How can a binder cover a patch of exposed leucine, isoleucine and aromatic side chains while also satisfying the charges and backbone groups around it? That was the problem posed by this site on a bacterial alkylmercury lyase, and the binder was a nanobody. Every structure and binding effect described here was predicted by computation, and none was measured.

The target sequence: MIDQDLTQQAFTTILKHFVATGRAPHYGELANALEVGMEEAREVQRAAVEASPIASCWLAHDTDHIESYAPFSNVPTQYLISVDGTRKWYGQCGMESLAVRWLFPGQEVVVESRCLDCGESIRVRARDEEILEIEPETAVGYMPSPFAASRVGSAAFN

The starting nanobody: QVQLVESGGGLVQAGGSLRLSCTASGRTFSIIMMAWFRQAPGKERDRVSAISFDGEYTWYHDSVKGRFTISRDNAKNTVYLQMNSLKPEDTAVYYCAAPDLWLIIRGGPSYYWGQGTQVTVSS

The two are predicted to dock like this:
Amino acid sequence: MIDQDLTQQAFTTILKHFVATGRAPHYGELANALEVGMEEAREVQRAAVEASPIASCWLAHDTDHIESYAPFSNVPTQYLISVDGTRKWYGQCGMESLAVRWLFPGQEVVVESRCLDCGESIRVRARDEEILEIEPETAVGYMPSPFAASRVGSAAFN
Amino acid sequence: QVQLVESGGGLVQAGGSLRLSCTASGRTFSIIMMAWFRQAPGKERDRVSAISFDGEYTWYHDSVKGRFTISRDNAKNTVYLQMNSLKPEDTAVYYCAAPDLWLIIRGGPSYYWGQGTQVTVSS
């Protein structure tokens, strides 16, 4: 049984690493940050991924490498995220991409993607709890289905 | 589900101090920030202060800078707002709020909210 406190620290460490670098840590980097051995780092990483109540955290197939860790994607997606003008992060879906703003308090987060229906560019600018700009102003987002727990929902902008 | 419970409100004279507490319970694993809001009668709810999940980032509305201090005890899932040099304009219901990363990703409301605690500053 992995310590709940260590699992919380792993959750925090993974997100801080994404914030700083744009990518997930390797479990060796996680081991160093948590001051634990490689085996314990792999175990706590898996526990952190499995603790998610949504289907947007997973390891790459047949590996111990993070591929998705909400709100971030560790692989390129159409959801391009900039913070104060620096484009360095990818989101897994539209709603997750907007949730990135909570990891950059006080800063402007811009999400760029394509309209699910027509392919036109969509741009959303937010800071903290405020949505500052939506282009086009008619853009909307889908909510994930509550019954799609095994995979990230199709939440995207229209 | 996350539940937030505030305490520490009350009546105080201008120039006095109060310390508000907010304790989170339930599925608190993914809470990434906690904030204090306040709402005076007839006004909109305004953010007063915020603190990141690791305590490394704090934010204060200009009207409270230098007078209010936010802090966090991670072991207790508790956030504090130390309010000093209180003024009559600080009179409001104070709400604790927490964006839960997974609540927001699932398309839920932006915040979990506490019940609020009344702060009244008499002149």

Residues are numbered sequentially along each chain, not by an antibody scheme.

## Tyr57Gln and Arg106Leu

The first mutant, carrying Tyr57Gln in CDR2 and Arg106Leu in CDR3, was expected to be a weaker binder than the start. The tyrosine had rested on target Pro105 and the arginine on target Ile54. The mutant could not be placed reliably, leaving the cause unclear, and it was dropped.

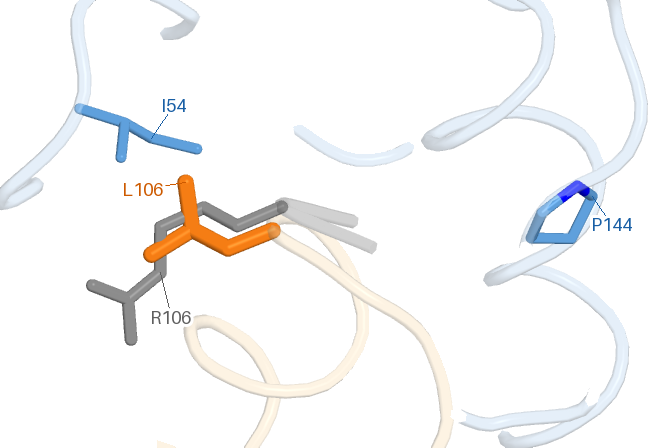
Arg106Leu near target Ile54 and Pro144, with the old side chain gray, the new one orange and target residues blue. Here and below, any dashes link polar atoms that lie close in one sampled model; only those that persist from model to model count as bonds in the text.

## Asp54Gln and Tyr111Trp

Together, Asp54Gln in CDR2 and Tyr111Trp in CDR3 were expected to hurt badly. The aspartate had formed a salt bridge with target Lys16, which neutral glutamine cannot do, and the tyrosine had lain against target Trp102 and Glu129. No dependable new structure emerged, and the start remained the running best.

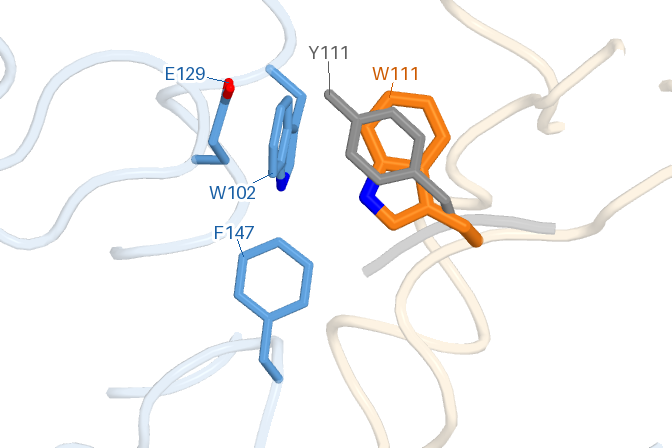
Tyr111Trp beside target Trp102, Glu129 and Phe147.

## Ser52Asn and Pro109Asp

Pairing Ser52Asn in CDR2 with Pro109Asp in CDR3 was expected to help, giving a new running best. Neither original residue had touched the target steadily. Now the longer asparagine packed against target Leu103 and hydrogen-bonded to its backbone, while the aspartate formed a salt bridge with target Arg101. Either gain may have outweighed binder Arg106 leaving target Ile54.

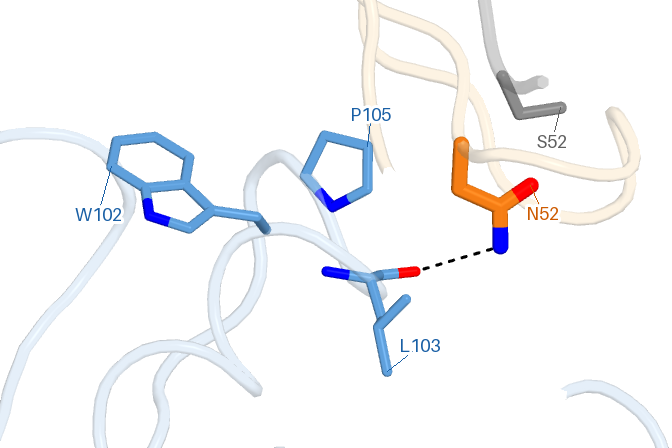
Ser52Asn with target Trp102, Leu103 and Pro105.

## Phe53Asn and Trp102Val

With Phe53Asn in CDR2 and Trp102Val in CDR3, the nanobody was expected to be a far weaker binder. The phenylalanine had covered target Thr12, Leu15, Lys16 and Leu103, and the binder's tryptophan had met target Pro53 and Ile54. Removing both rings probably cost much buried surface, though the new arrangement was uncertain. Neither replacement was kept.

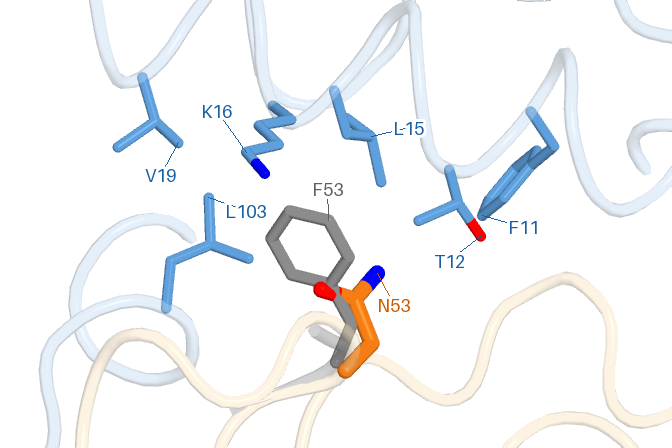
Phe53Asn, laid onto the earlier design's pose, near target Thr12, Leu15, Lys16 and Leu103.

## Phe53Ala and Thr58Met

The CDR2 replacements Phe53Ala and Thr58Met were expected to hurt severely and were discarded. The threonine had only grazed target Pro105, so the likelier cause was alanine's inability to span the surface from target Leu15 to Leu103. Again, no trustworthy complex was available to check this.

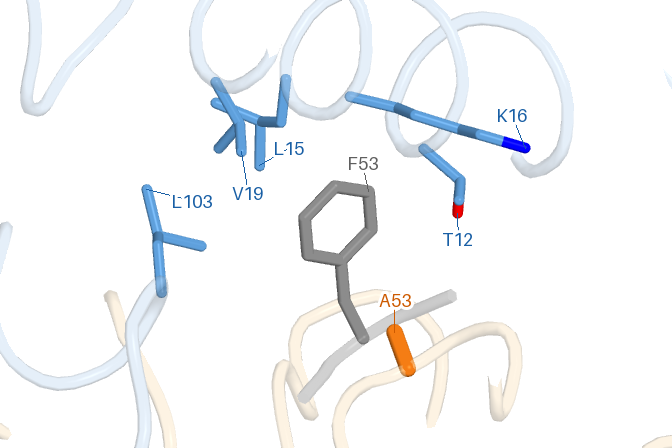
Phe53Ala facing target Thr12, Leu15, Lys16, Val19 and Leu103.

## Asn52His and Gly108Leu

A mutant combining Asn52His with Gly108Leu in CDR3 was expected to be a weaker binder, so the running best stood. In a shifted complex, histidine touched target Leu103 and Pro105 but lacked asparagine's hydrogen bond to the backbone. The leucine found no lasting partner. Packing alone may have been a poor substitute for that bond.

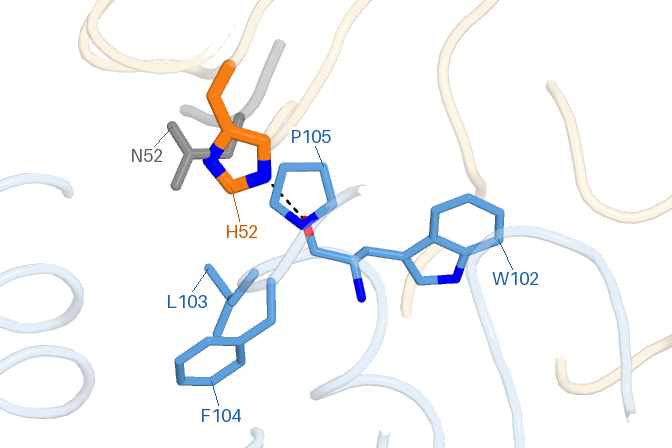
Asn52His alongside target Trp102, Leu103, Phe104 and Pro105.

## Ser30Thr and Ile104Leu

Ser30Thr in CDR1 and Ile104Leu in CDR3 were expected to make little difference and were not retained. Serine had packed against target Pro53, and isoleucine against target Ala99 and Trp102. As the binder moved, threonine merely brushed target Phe11 and Pro53, leucine skimmed target Met95, and the salt bridge to target Arg101 disappeared. These losses did not explain the unchanged outcome.

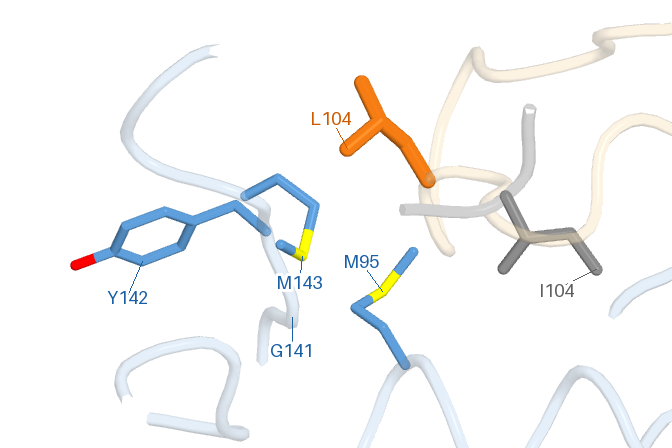
Ile104Leu, with the old binder laid onto the new pose, near target Met95, Tyr142 and Met143.

## Phe29Asp and Leu101Phe

Introducing Phe29Asp in CDR1 and Leu101Phe in CDR3 was expected to hurt greatly. Binder Phe29 had nestled among target Thr7, Gln8, Phe11 and Ala51, whereas aspartate hardly reached Gln8 and Phe11. A short, charged side chain probably suited that surface poorly. The new phenylalanine kept target Ala70 and added Pro71, but links from binder Asp109 to target Arg101 and binder Tyr111 to target Glu129 broke. The mutant was set aside.

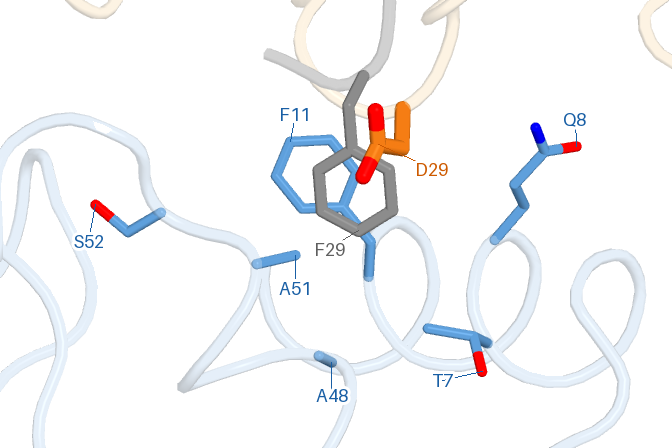
Phe29Asp among target Thr7, Gln8, Phe11 and Ala51.

## Ser30Gly and Gly108Leu

The mutant bearing Ser30Gly and Gly108Leu was expected to be a stronger binder and became the running best. Glycine gave up serine's contact with target Pro53 and only grazed Phe11, while leucine had no steady partner, so the benefit was probably indirect. The binder resettled, bringing its Ile104 to target Leu98, its Arg106 to target Ile131, and its Gly107 into a backbone-to-backbone hydrogen bond with target Glu129. Some contacts lapsed, including the salt bridge to target Arg101.

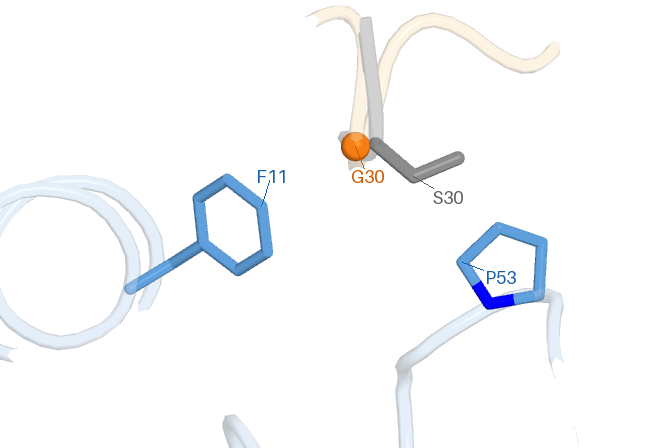
Ser30Gly near target Phe11 and Pro53.

## Met33Leu and Asn52Ser

Met33Leu in CDR1, joined by the reversion Asn52Ser, was expected to hurt, and the pair was dropped. Leucine preserved methionine's contact with target Trp102 and added Pro105. Serine, however, lost both the hydrogen bond and the packing at target Leu103, making it the likelier liability.

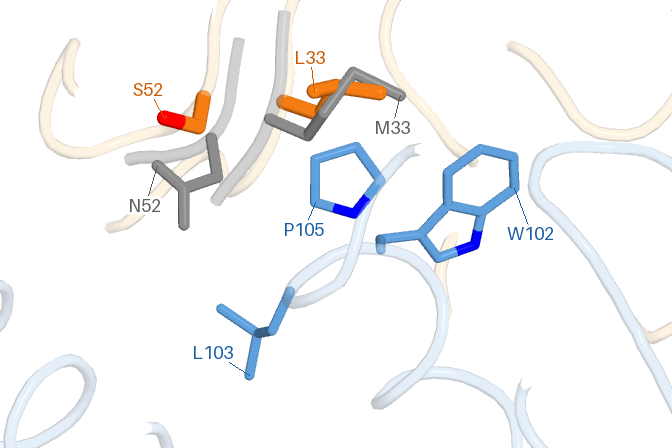
Met33Leu and Asn52Ser with target Trp102, Leu103 and Pro105.

## Met33Leu and Ile104Val

When Met33Leu came with Ile104Val, binding was expected to stay about the same, and the running best was unchanged. Leucine again met target Trp102 and Pro105, while the smaller valine held target Met95 but lost Leu98. This tolerance supported the inference that serine had caused the previous setback.

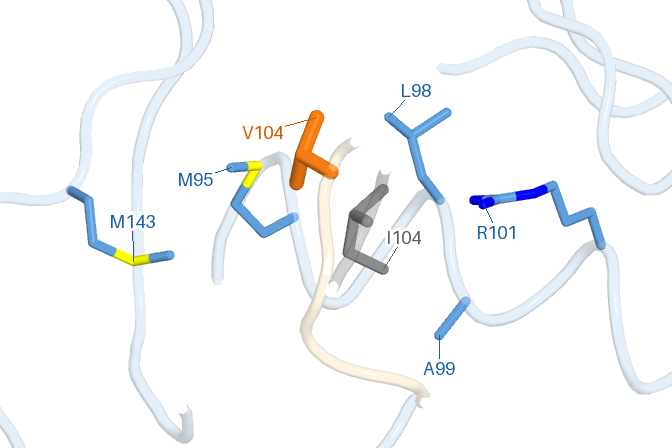
Ile104Val near target Met95, Leu98 and Ala99.

## Pro99Ile and Arg106Leu

In CDR3, Pro99Ile and Arg106Leu together were expected to help, and both entered the running best. Isoleucine lay against target Trp102 as proline had, while leucine traded arginine's contact with target Ile131 for Ile54. The binder shifted, its Ile32, Phe53 and Leu101 gaining target Phe11, Val19 and Ala70, respectively, as its Ile104 left target Met95 and Leu98. A better overall nonpolar fit was plausible, but neither replacement could be credited alone.

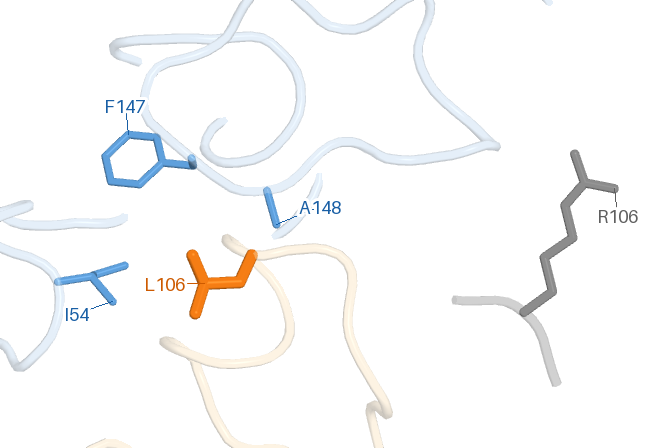
Arg106Leu, with the old binder laid onto the new pose, near target Ile54, Phe147 and Ala148.

## Gly30Leu and Ile99Leu

With Gly30Leu and Ile99Leu, the design was expected to be a weaker binder and was not kept. Binder Leu99 still met target Trp102, and binder Leu30 now pressed on target Phe11 and Pro53. That bulk may have displaced its neighbours, since binder Ile32 and Trp102 lost target Phe11, and binder Phe29 lost target Ala51.

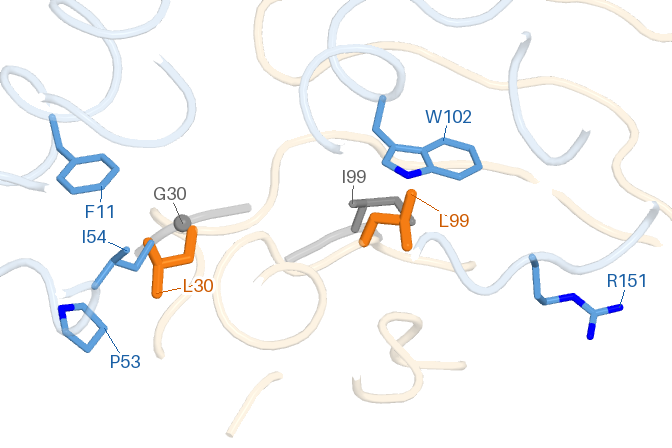
Gly30Leu and Ile99Leu with target Phe11, Pro53 and Trp102.

## Ile105Leu and Asp109Glu

No real change in binding was expected from the CDR3 replacements Ile105Leu and Asp109Glu, and neither was adopted. Leucine maintained the contacts with target Ile54 and Glu96. Unlike the now unengaged aspartate, glutamate formed a salt bridge with target Arg101 and both packed against and hydrogen-bonded to target Trp102. Lost packing by binder Ile32 and Ile104 may have offset those gains.

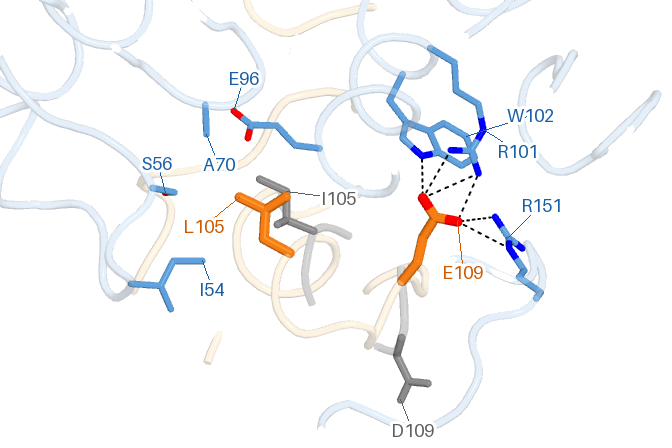
Ile105Leu and Asp109Glu with target Ile54, Glu96, Arg101 and Trp102.

## Phe53Leu and Leu101Tyr

The combination of Phe53Leu and Leu101Tyr was expected to give a much weaker binder and was rejected. Leucine retained most of phenylalanine's partners but missed target Val19. Tyrosine hydrogen-bonded to the backbone of target Ala70 but lost Pro71, and binder Trp102 came away from target Ile54 and Cys57. Either the missing ring or the added bulk could have been responsible.

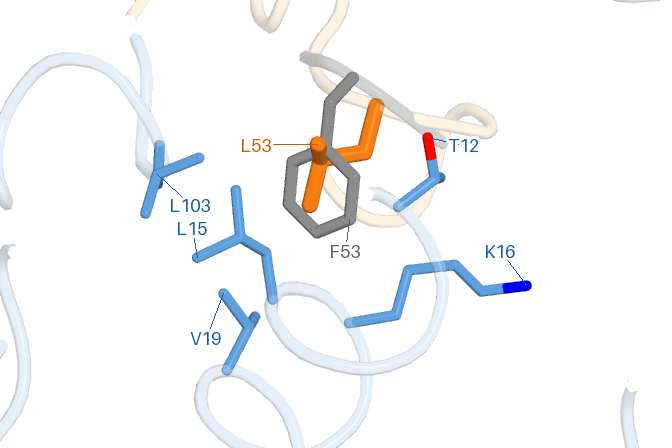
Phe53Leu facing target Thr12, Leu15, Lys16, Val19 and Leu103.

## Gly30Ser and Tyr57Asp

Gly30Ser and Tyr57Asp were jointly expected to hurt, leaving the running best in place. Serine, like glycine, only brushed target Phe11. Aspartate kept target Phe104 and hydrogen-bonded to Gln107, but surrendered tyrosine's contact with target Val19. Binder Ile32 also lost target Phe11, so the polar gain may not have repaid the lost packing.

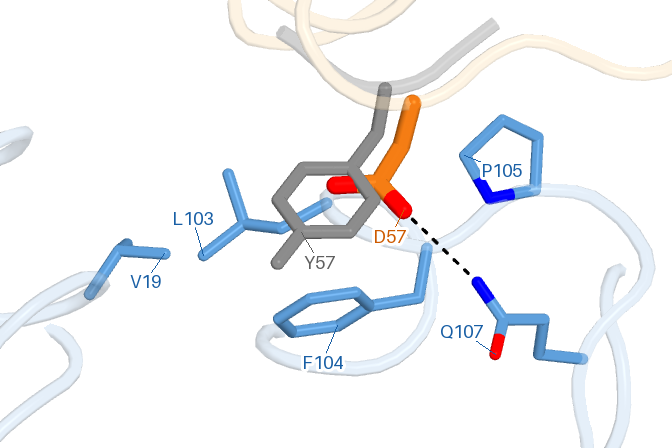
Tyr57Asp near target Val19, Phe104 and Gln107.

## What the target asked for

The best design overall carried Ser30Gly, Ser52Asn, Pro99Ile, Arg106Leu, Gly108Leu and Pro109Asp. It was expected to be a far stronger binder than the start, and its interface was modelled with confidence.

Its sequence: QVQLVESGGGLVQAGGSLRLSCTASGRTFGIIMMAWFRQAPGKERDRVSAINFDGEYTWYHDSVKGRFTISRDNAKNTVYLQMNSLKPEDTAVYYCAAIDLWLIILGLDSYYWGQGTQVTVSS

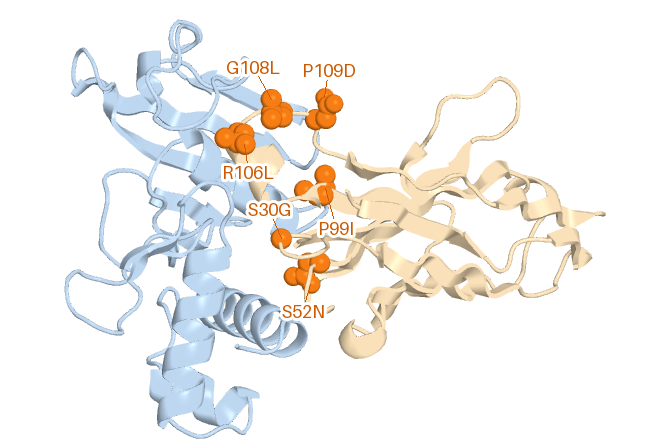
The final complex, with the target pale blue, the binder pale orange and side chains differing from the start as orange spheres.

The predictions favored a broad nonpolar interface built on the binder's aromatic residues: Phe29 against target Phe11 and Ala51, Phe53 across target Leu15, Val19 and Leu103, Tyr57 on target Val19 and Phe104, and Trp102 along target Pro53 and Ile54. Nonpolar side chains at binder positions 32, 33, 99 and 104 surrounded the target's Trp102, while those at 105 and 106 covered target Ile54.

Among polar contacts, the best supported was the hydrogen bond from binder Asn52 to the backbone of target Leu103. Binder Arg47 and Tyr111 also engaged target Asp128 and Glu129, respectively, whereas a salt bridge to target Arg101 appeared dispensable.

Because replacements came in pairs, these preferences remain inferences. With that caution, the predictions favored glycine at binder position 30 and leucine over an aromatic ring at 101, and they disfavored exchanging the aromatic anchors for smaller or polar side chains.